The starting design was an antibody Fv against the RNA chaperone Hfq from a Deltaproteobacteria bacterium.

Target sequence: MERAKINVQDQVLNVSRKERVLVEIQLMGGEKIRGHIQSFDEYCIWLKQEDGKETMVYKHALISLTPQTPILLSKKELSKEGQ

Starting design: VH: DVQLQESGPSLVKPSQTLSLTCSVTGDSDDLGAVSWIRKFPGNRLEYMGFVNRAGGPYYNPSLKSRISITRDTSKNQYYLDLNSVTTEDTATYYCANSDLDYWGQGTLVTVSA VL: DIVLTQSPATLSVTPGNSVSLSCRASQSVSSYLHWYQQKSHESPRLLIKYASTLVSGIPSRFSGSGSGTDFTLSINSVETEDFGMYFCQQSYLEPFTFGGGTKLEIK

The two are predicted to dock like this:
């Protein structure tokens, strides 16, 4: 069954992964980590840091995710967000 | 599905710039960053680099001073420029999507005087 | 750069028999190891991603195993259309690198 609605989180995560951009994640404790998104699901992001170390980040524990270079979201998906 | 197709000259003289175009059609959700890969005579493959849709590039350090990868999103075209070529740059050049599961057909470029 | 060493360089097999192709990495690549097939005059075709995940549309006679430094592509009951070159490729660290290939040919 396909997803029927736009999910901004999933769009940002998938575009950041496919565009192979470095992201910075800020955790609730104030720690910041950087890496490339390898995969993600409803609860977690699998991040590969620049030295190759892999980290599972629980989505509920992050404050922000910032692509370090601009990403371009699908114009088609942005227009679906209820205007 | 996404389709990629390389185009450009098949013969380039030494010291010139090799310029290739990757034209993209189909579902852009399958595309992501566009990579260039080349295959030398003798079956050696080399990953050259990528450019993402925002224009951010990565270049293999072995080519960094000679390579430029750019794009024009309005035309869905991605470009490879390789400066100061020698006969060692003779290869079949491919463009591919981010996950490297969709490849163009490849274009043979011969560098010869 | 991470060096991928494939062996054997050439593997001769009678159709119907099974084979295994080896890829060894110079350092751990975790599971970021992918397998491609390339036939004459064609572009590479992705068969297995992330060591063991079969790509949609690839016959189930292909399978992959391994992690870290040692990886295997297995072809159960080789068919005539399977002959050609096979490459491994790592996406663990940039630059991505490819193995030197294994030629699978009819015995």

Every structure and change in binding described here was predicted, and none was measured. Binder residues are marked HC (heavy chain) or LC (light chain), unmarked residues belong to Hfq, and numbering is sequential along each chain.

The heavy chain sat over Hfq residues Arg17 to Arg20. HC Asp29, HC Ala33 and HC Ser98 hydrogen-bonded to Lys18, HC Asn52 and HC Arg53 held Glu19, and HC Asp99 paired with Arg17. Both chains surrounded Arg20, which lay against HC Phe50 and LC Phe96 and formed a salt bridge with LC Glu94. The light chain also covered a second patch around Lys48, Gly52 and Glu54.

## Variant 1

Combining HC F50N with HC D99S was predicted to be highly damaging. The HC Phe50 ring had rested against Arg20, and HC Asp99 had formed the salt bridge with Arg17. The variant could not be placed reliably on Hfq, perhaps because two target arginines lost partners at once. The starting design remained the current lead.

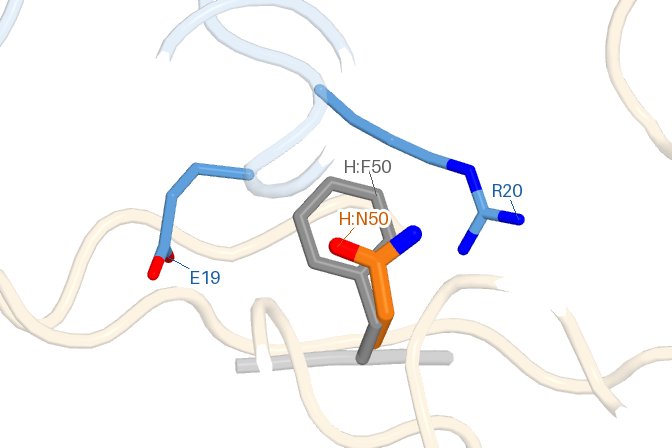
HC F50N is shown near Hfq Glu19 and Arg20, with the old side chain gray, the new one orange and target residues blue. Throughout, dashed lines are the polar contacts of just the one model drawn; only those that persist from model to model count as bonds in the text.

## Variant 2

HC G32E and LC Y92T gave a large predicted loss. HC Gly32 had just grazed Lys18 and Glu19, while LC Tyr92 had lain against Lys48 and Gly52 and hydrogen-bonded to both. No dependable pose emerged. A glutamate beside Glu19 may have brought crowding and repulsion, though its effect could not be separated from that of the threonine.

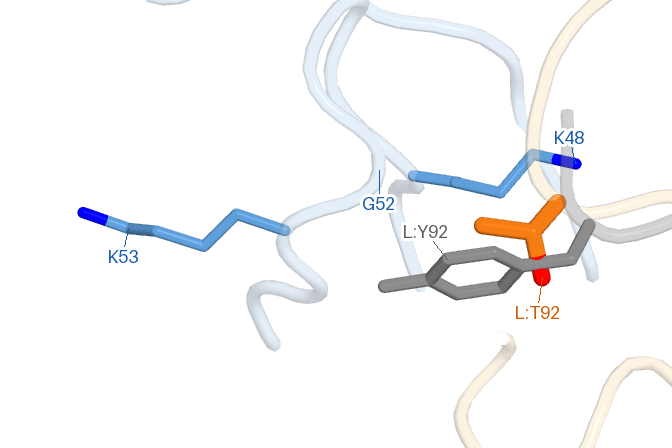
LC Y92T is shown with Hfq Lys48, Gly52 and Lys53.

## Variant 3

With HC A33K and LC S30K, the design was a much poorer predicted binder. HC Ala33 had shared a backbone hydrogen bond with Lys18 and nestled against Glu19 and Arg20, and LC Ser30 had hydrogen-bonded to Glu54. The new pose was uncertain. Each lysine had a glutamate nearby, but opposite charges probably offered little if the long side chains did not fit.

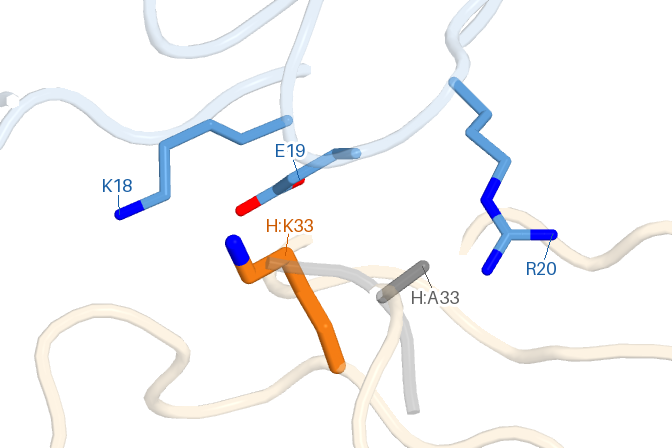
HC A33K appears beside Hfq Lys18, Glu19 and Arg20.

## Variant 4

HC A33V with HC S98L was predicted to be damaging. The binder adopted a different pose, with the valine against Glu19 and the leucine against Lys18 and Glu19. Both original residues had hydrogen-bonded to the Lys18 backbone, and neither replacement did. Added nonpolar bulk apparently did not compensate.

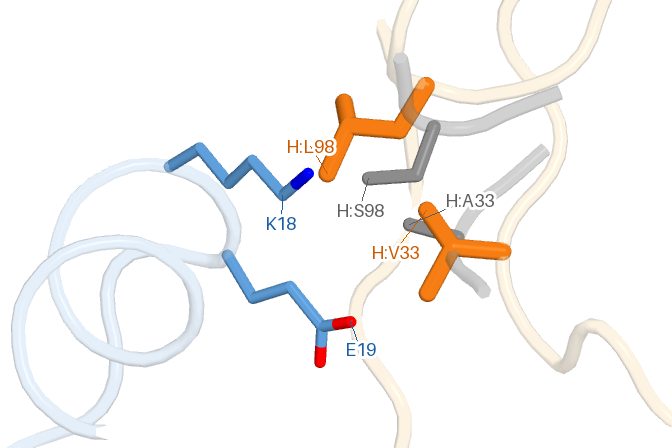
HC S98L and HC A33V are shown near Hfq Lys18 and Glu19, with the old binder laid onto the new pose.

## Variant 5

A large predicted loss followed HC A33L and LC F96L. HC Leu33 still touched Glu19 and Arg20 but lacked the backbone bond to Lys18, and LC Leu96 scarcely reached Arg20, where the ring had sat closely. The HC Arg53 backbone bond to Glu19 and the LC Tyr32 contact with Lys48 also disappeared, suggesting a disturbance across both patches.

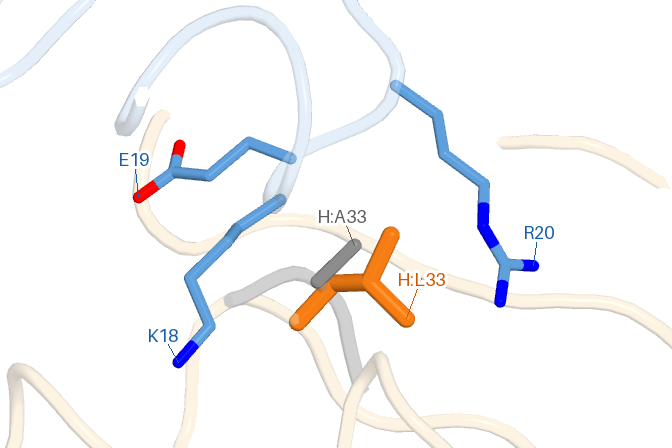
HC A33L is drawn with Hfq Lys18, Glu19 and Arg20.

## Variant 6

LC Y92L and LC F96W made a better predicted binder. LC Leu92 kept the backbone bond to Lys48 and the fit against Lys48 and Gly52, giving up the hydrogen bond to Gly52. LC Trp96 lay against Arg20, plausibly offering the cation a broader aromatic face. LC Leu93 gained contact with Asp51, while HC Ser98 eased away from Lys18 but kept its hydrogen bond. Both substitutions were carried into the current lead.

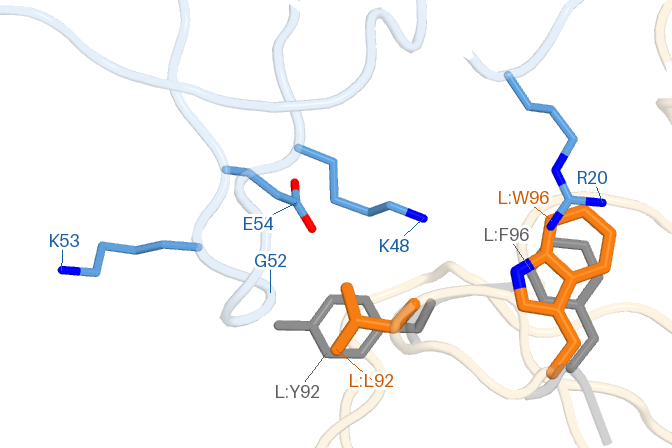
LC Y92L and LC F96W are shown with Hfq Arg20, Lys48, Gly52 and Glu54.

## Variant 7

HC D99Q together with LC Y32G was predicted to be severely damaging. HC Asp99 had paired with Arg17, and the LC Tyr32 ring had spanned Gln38, Lys48 and Glu54. No trustworthy complex was obtained. Glutamine removed a charge, and glycine probably left a gap over the second patch.

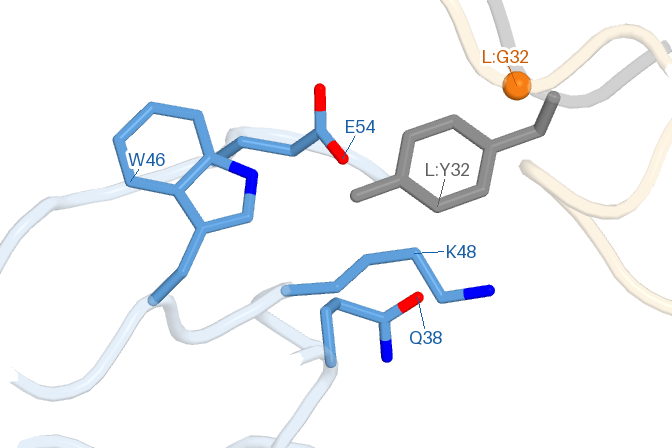
LC Y32G appears with Hfq Gln38, Trp46, Lys48 and Glu54.

## Variant 8

The variant carrying LC Y32L and LC S91T was a far poorer predicted binder. Neither new residue held a stable contact, so the tyrosine's packing and the serine's backbone bond to Lys48 were gone. The pose shifted, separating LC Leu92 from Lys48, LC Leu93 from Asp51 and HC Ala54 from Pro70. Branched side chains seemed a poor match for a site previously filled by a flat ring and a small serine.

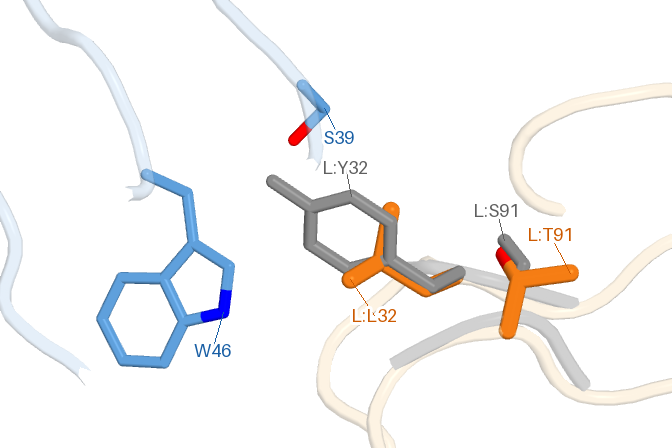
LC Y32L and LC S91T are shown near Hfq Ser39 and Trp46, with the old binder laid onto the new pose.

## Variant 9

HC F50I and HC A54Y produced a large predicted loss. HC Phe50 had flanked Arg20, and HC Ala54 had tucked against Pro70 and Leu72. With no reliable pose, the cause was unclear: isoleucine removed an aromatic face from the arginine, and tyrosine may have been too large for the alanine's space.

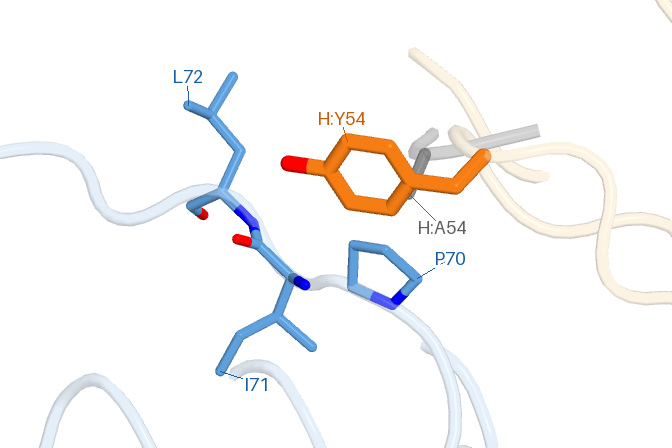
HC A54Y is drawn beside Hfq Pro70, Ile71 and Leu72.

## Variant 10

Pairing HC S35G with LC L93E was predicted to be strongly damaging. The glycine lost the serine's faint contact with Arg20. LC Leu93 had leaned on Asp51, whereas the glutamate only brushed Lys48, possibly repelled by the aspartate. The backbone bond to Lys18 moved from HC Asp29 to HC Asp30, and HC Ser98 drew closer to that lysine, but HC Ala33 left Arg20 and LC Tyr32 left Lys48.

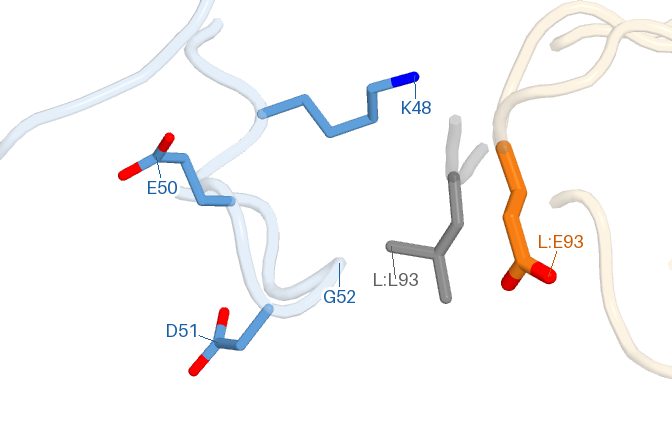
LC L93E is shown among Hfq Lys48, Glu50, Asp51 and Gly52.

## Variant 11

HC G32I with HC S98N gave a much poorer predicted binder. The isoleucine found no lasting contact where glycine had skimmed Lys18 and Glu19. The asparagine hydrogen-bonded to Arg20 and lay against it, replacing the serine's bond to the Lys18 backbone. HC Asp29 and HC Ala33 also lost their bonds to Lys18, and this release of the lysine was the likeliest cost.

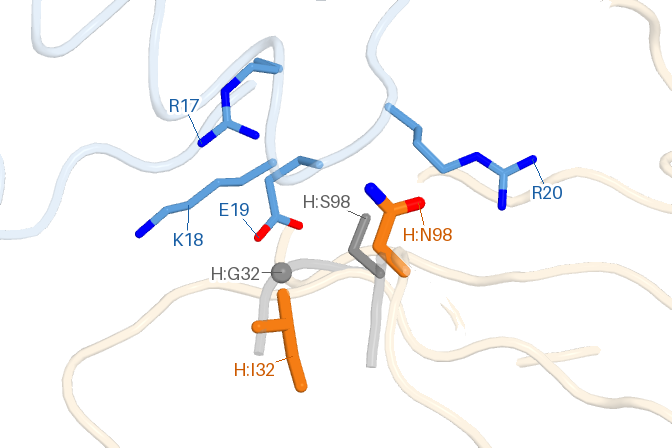
HC S98N and HC G32I appear with Hfq Arg17, Lys18, Glu19 and Arg20.

## Variant 12

LC L92H and LC L93K brought a predicted loss. The histidine kept the backbone bond to Lys48 but not the leucine's close fit against Lys48 and Gly52. The lysine gave up the contact with Asp51 and formed no salt bridge in return. Although HC Ser98 settled against Lys18, the missing leucine contacts appeared to matter more.

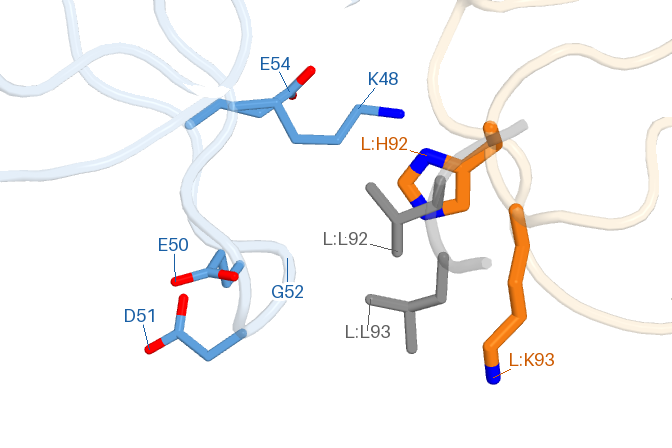
LC L92H and LC L93K are shown with Hfq Lys48, Asp51 and Gly52.

## Variant 13

HC S28L with LC S30N was predicted to be advantageous. HC position 28 had no persistent target contact before or after, and LC Asn30 hydrogen-bonded to Glu54 as the serine had. The salt bridge between HC Asp99 and Arg17 was lost, so the contacts did not explain the gain. This variant became the current lead.

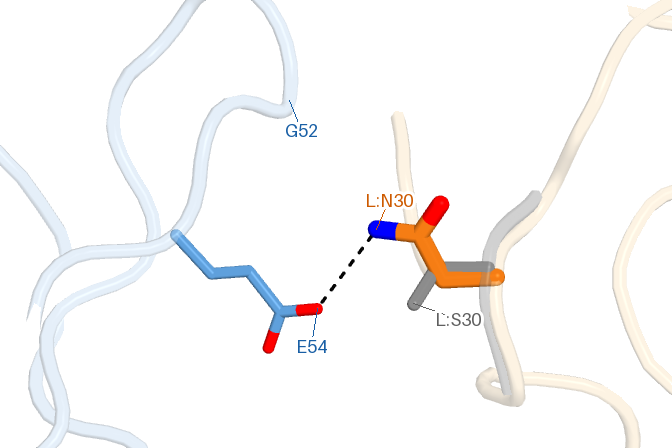
LC S30N is drawn near Hfq Gly52 and Glu54.

## Variant 14

Introducing HC N52Y and HC A54V caused a large predicted loss. HC Asn52 had touched Glu19 and hydrogen-bonded to its backbone, while HC Ala54 had fitted against Pro70, Ile71 and Leu72. The variant had no well-supported pose. Enlarging both residues may have overfilled the space between this loop and Hfq.

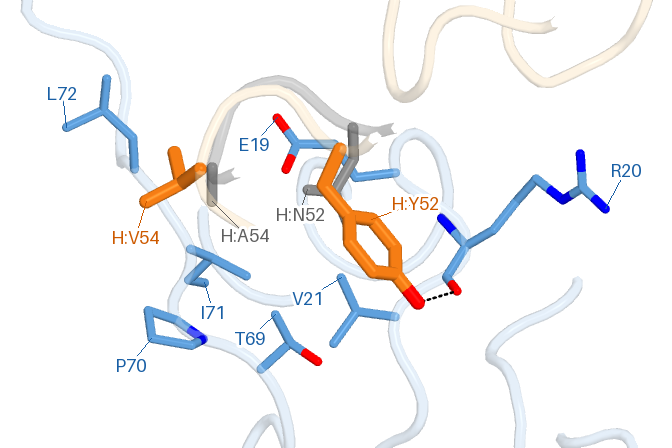
HC N52Y and HC A54V appear with Hfq Glu19, Pro70, Ile71 and Leu72.

## Variant 15

HC N52Q and HC R53N yielded a predicted gain. The glutamine, one methylene longer than asparagine, hydrogen-bonded to the backbone of Arg20 as well as that of Glu19, and also to Thr69. HC Asn53 kept the arginine's contacts with Glu19 and added a side-chain hydrogen bond. The HC Asp99 salt bridge with Arg17 returned, though HC Ala33 lost touch with Arg20. The richer polar network probably accounted for the gain, and both substitutions joined the current lead.

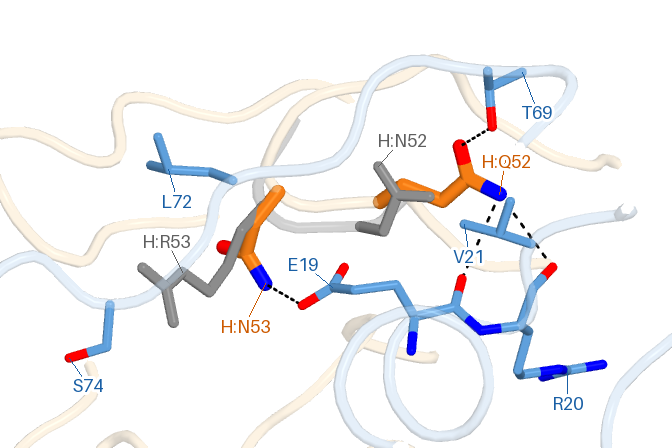
HC N52Q and HC R53N are shown with Hfq Glu19, Arg20, Val21 and Thr69.

## Variant 16

The reversion HC N53R, combined with LC L92K, made a poorer predicted binder. The arginine lacked the asparagine's side-chain bond to Glu19. LC Lys92 kept its backbone bond to Lys48 but lay only against Gly52, perhaps because the two lysines repelled each other. The pose shifted, and although HC Gln52 moved against Glu19, the HC Ala33 bond to Lys18 and the HC Asp99 bridge to Arg17 broke.

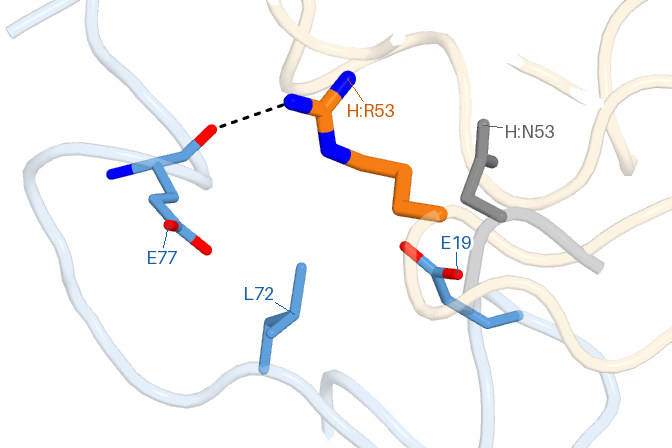
HC N53R is drawn with Hfq Glu19, Leu72 and Glu77.

## The final design

Variant 15 was the best design overall and a far better predicted binder than the start, with a confidently modelled interface. It carried HC S28L, N52Q and R53N, and LC S30N, Y92L and F96W.

Final design: VH: DVQLQESGPSLVKPSQTLSLTCSVTGDLDDLGAVSWIRKFPGNRLEYMGFVQNAGGPYYNPSLKSRISITRDTSKNQYYLDLNSVTTEDTATYYCANSDLDYWGQGTLVTVSA VL: DIVLTQSPATLSVTPGNSVSLSCRASQSVNSYLHWYQQKSHESPRLLIKYASTLVSGIPSRFSGSGSGTDFTLSINSVETEDFGMYFCQQSLLEPWTFGGGTKLEIK

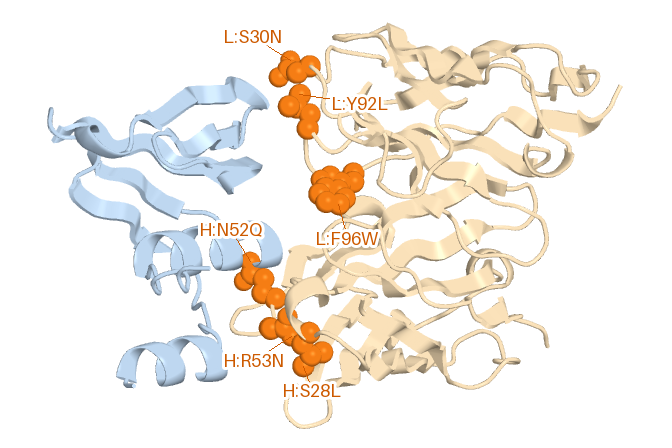
The whole final complex is shown with Hfq pale blue, the binder pale orange and side chains that differ from the start as orange spheres.

Because substitutions always came in pairs, preferences at single positions remained inferences. Along Lys18 and Glu19, the predictions favored small residues at HC 32, 33 and 98, which allowed close hydrogen bonding to the target backbone. They also favored amides at HC 52 and 53, and alanine at HC 54 against Pro70. Arg20 was best served by aromatic rings at HC 50 and LC 96, with HC Tyr47 and LC Glu94 as polar partners that were never varied. HC Asp99 complemented Arg17, although one gain came without that bridge.

Around Lys48, the predictions favored tyrosine at LC 32, intact backbone bonds from LC 91 and 92, leucines at LC 92 and 93, and a compact hydrogen-bond donor at LC 30 for Glu54. They disfavored adding bulk at the small heavy-chain positions, removing the rings beside Arg20 or at LC 32, and replacing the light-chain leucines with charged residues, even where an opposite charge lay close by.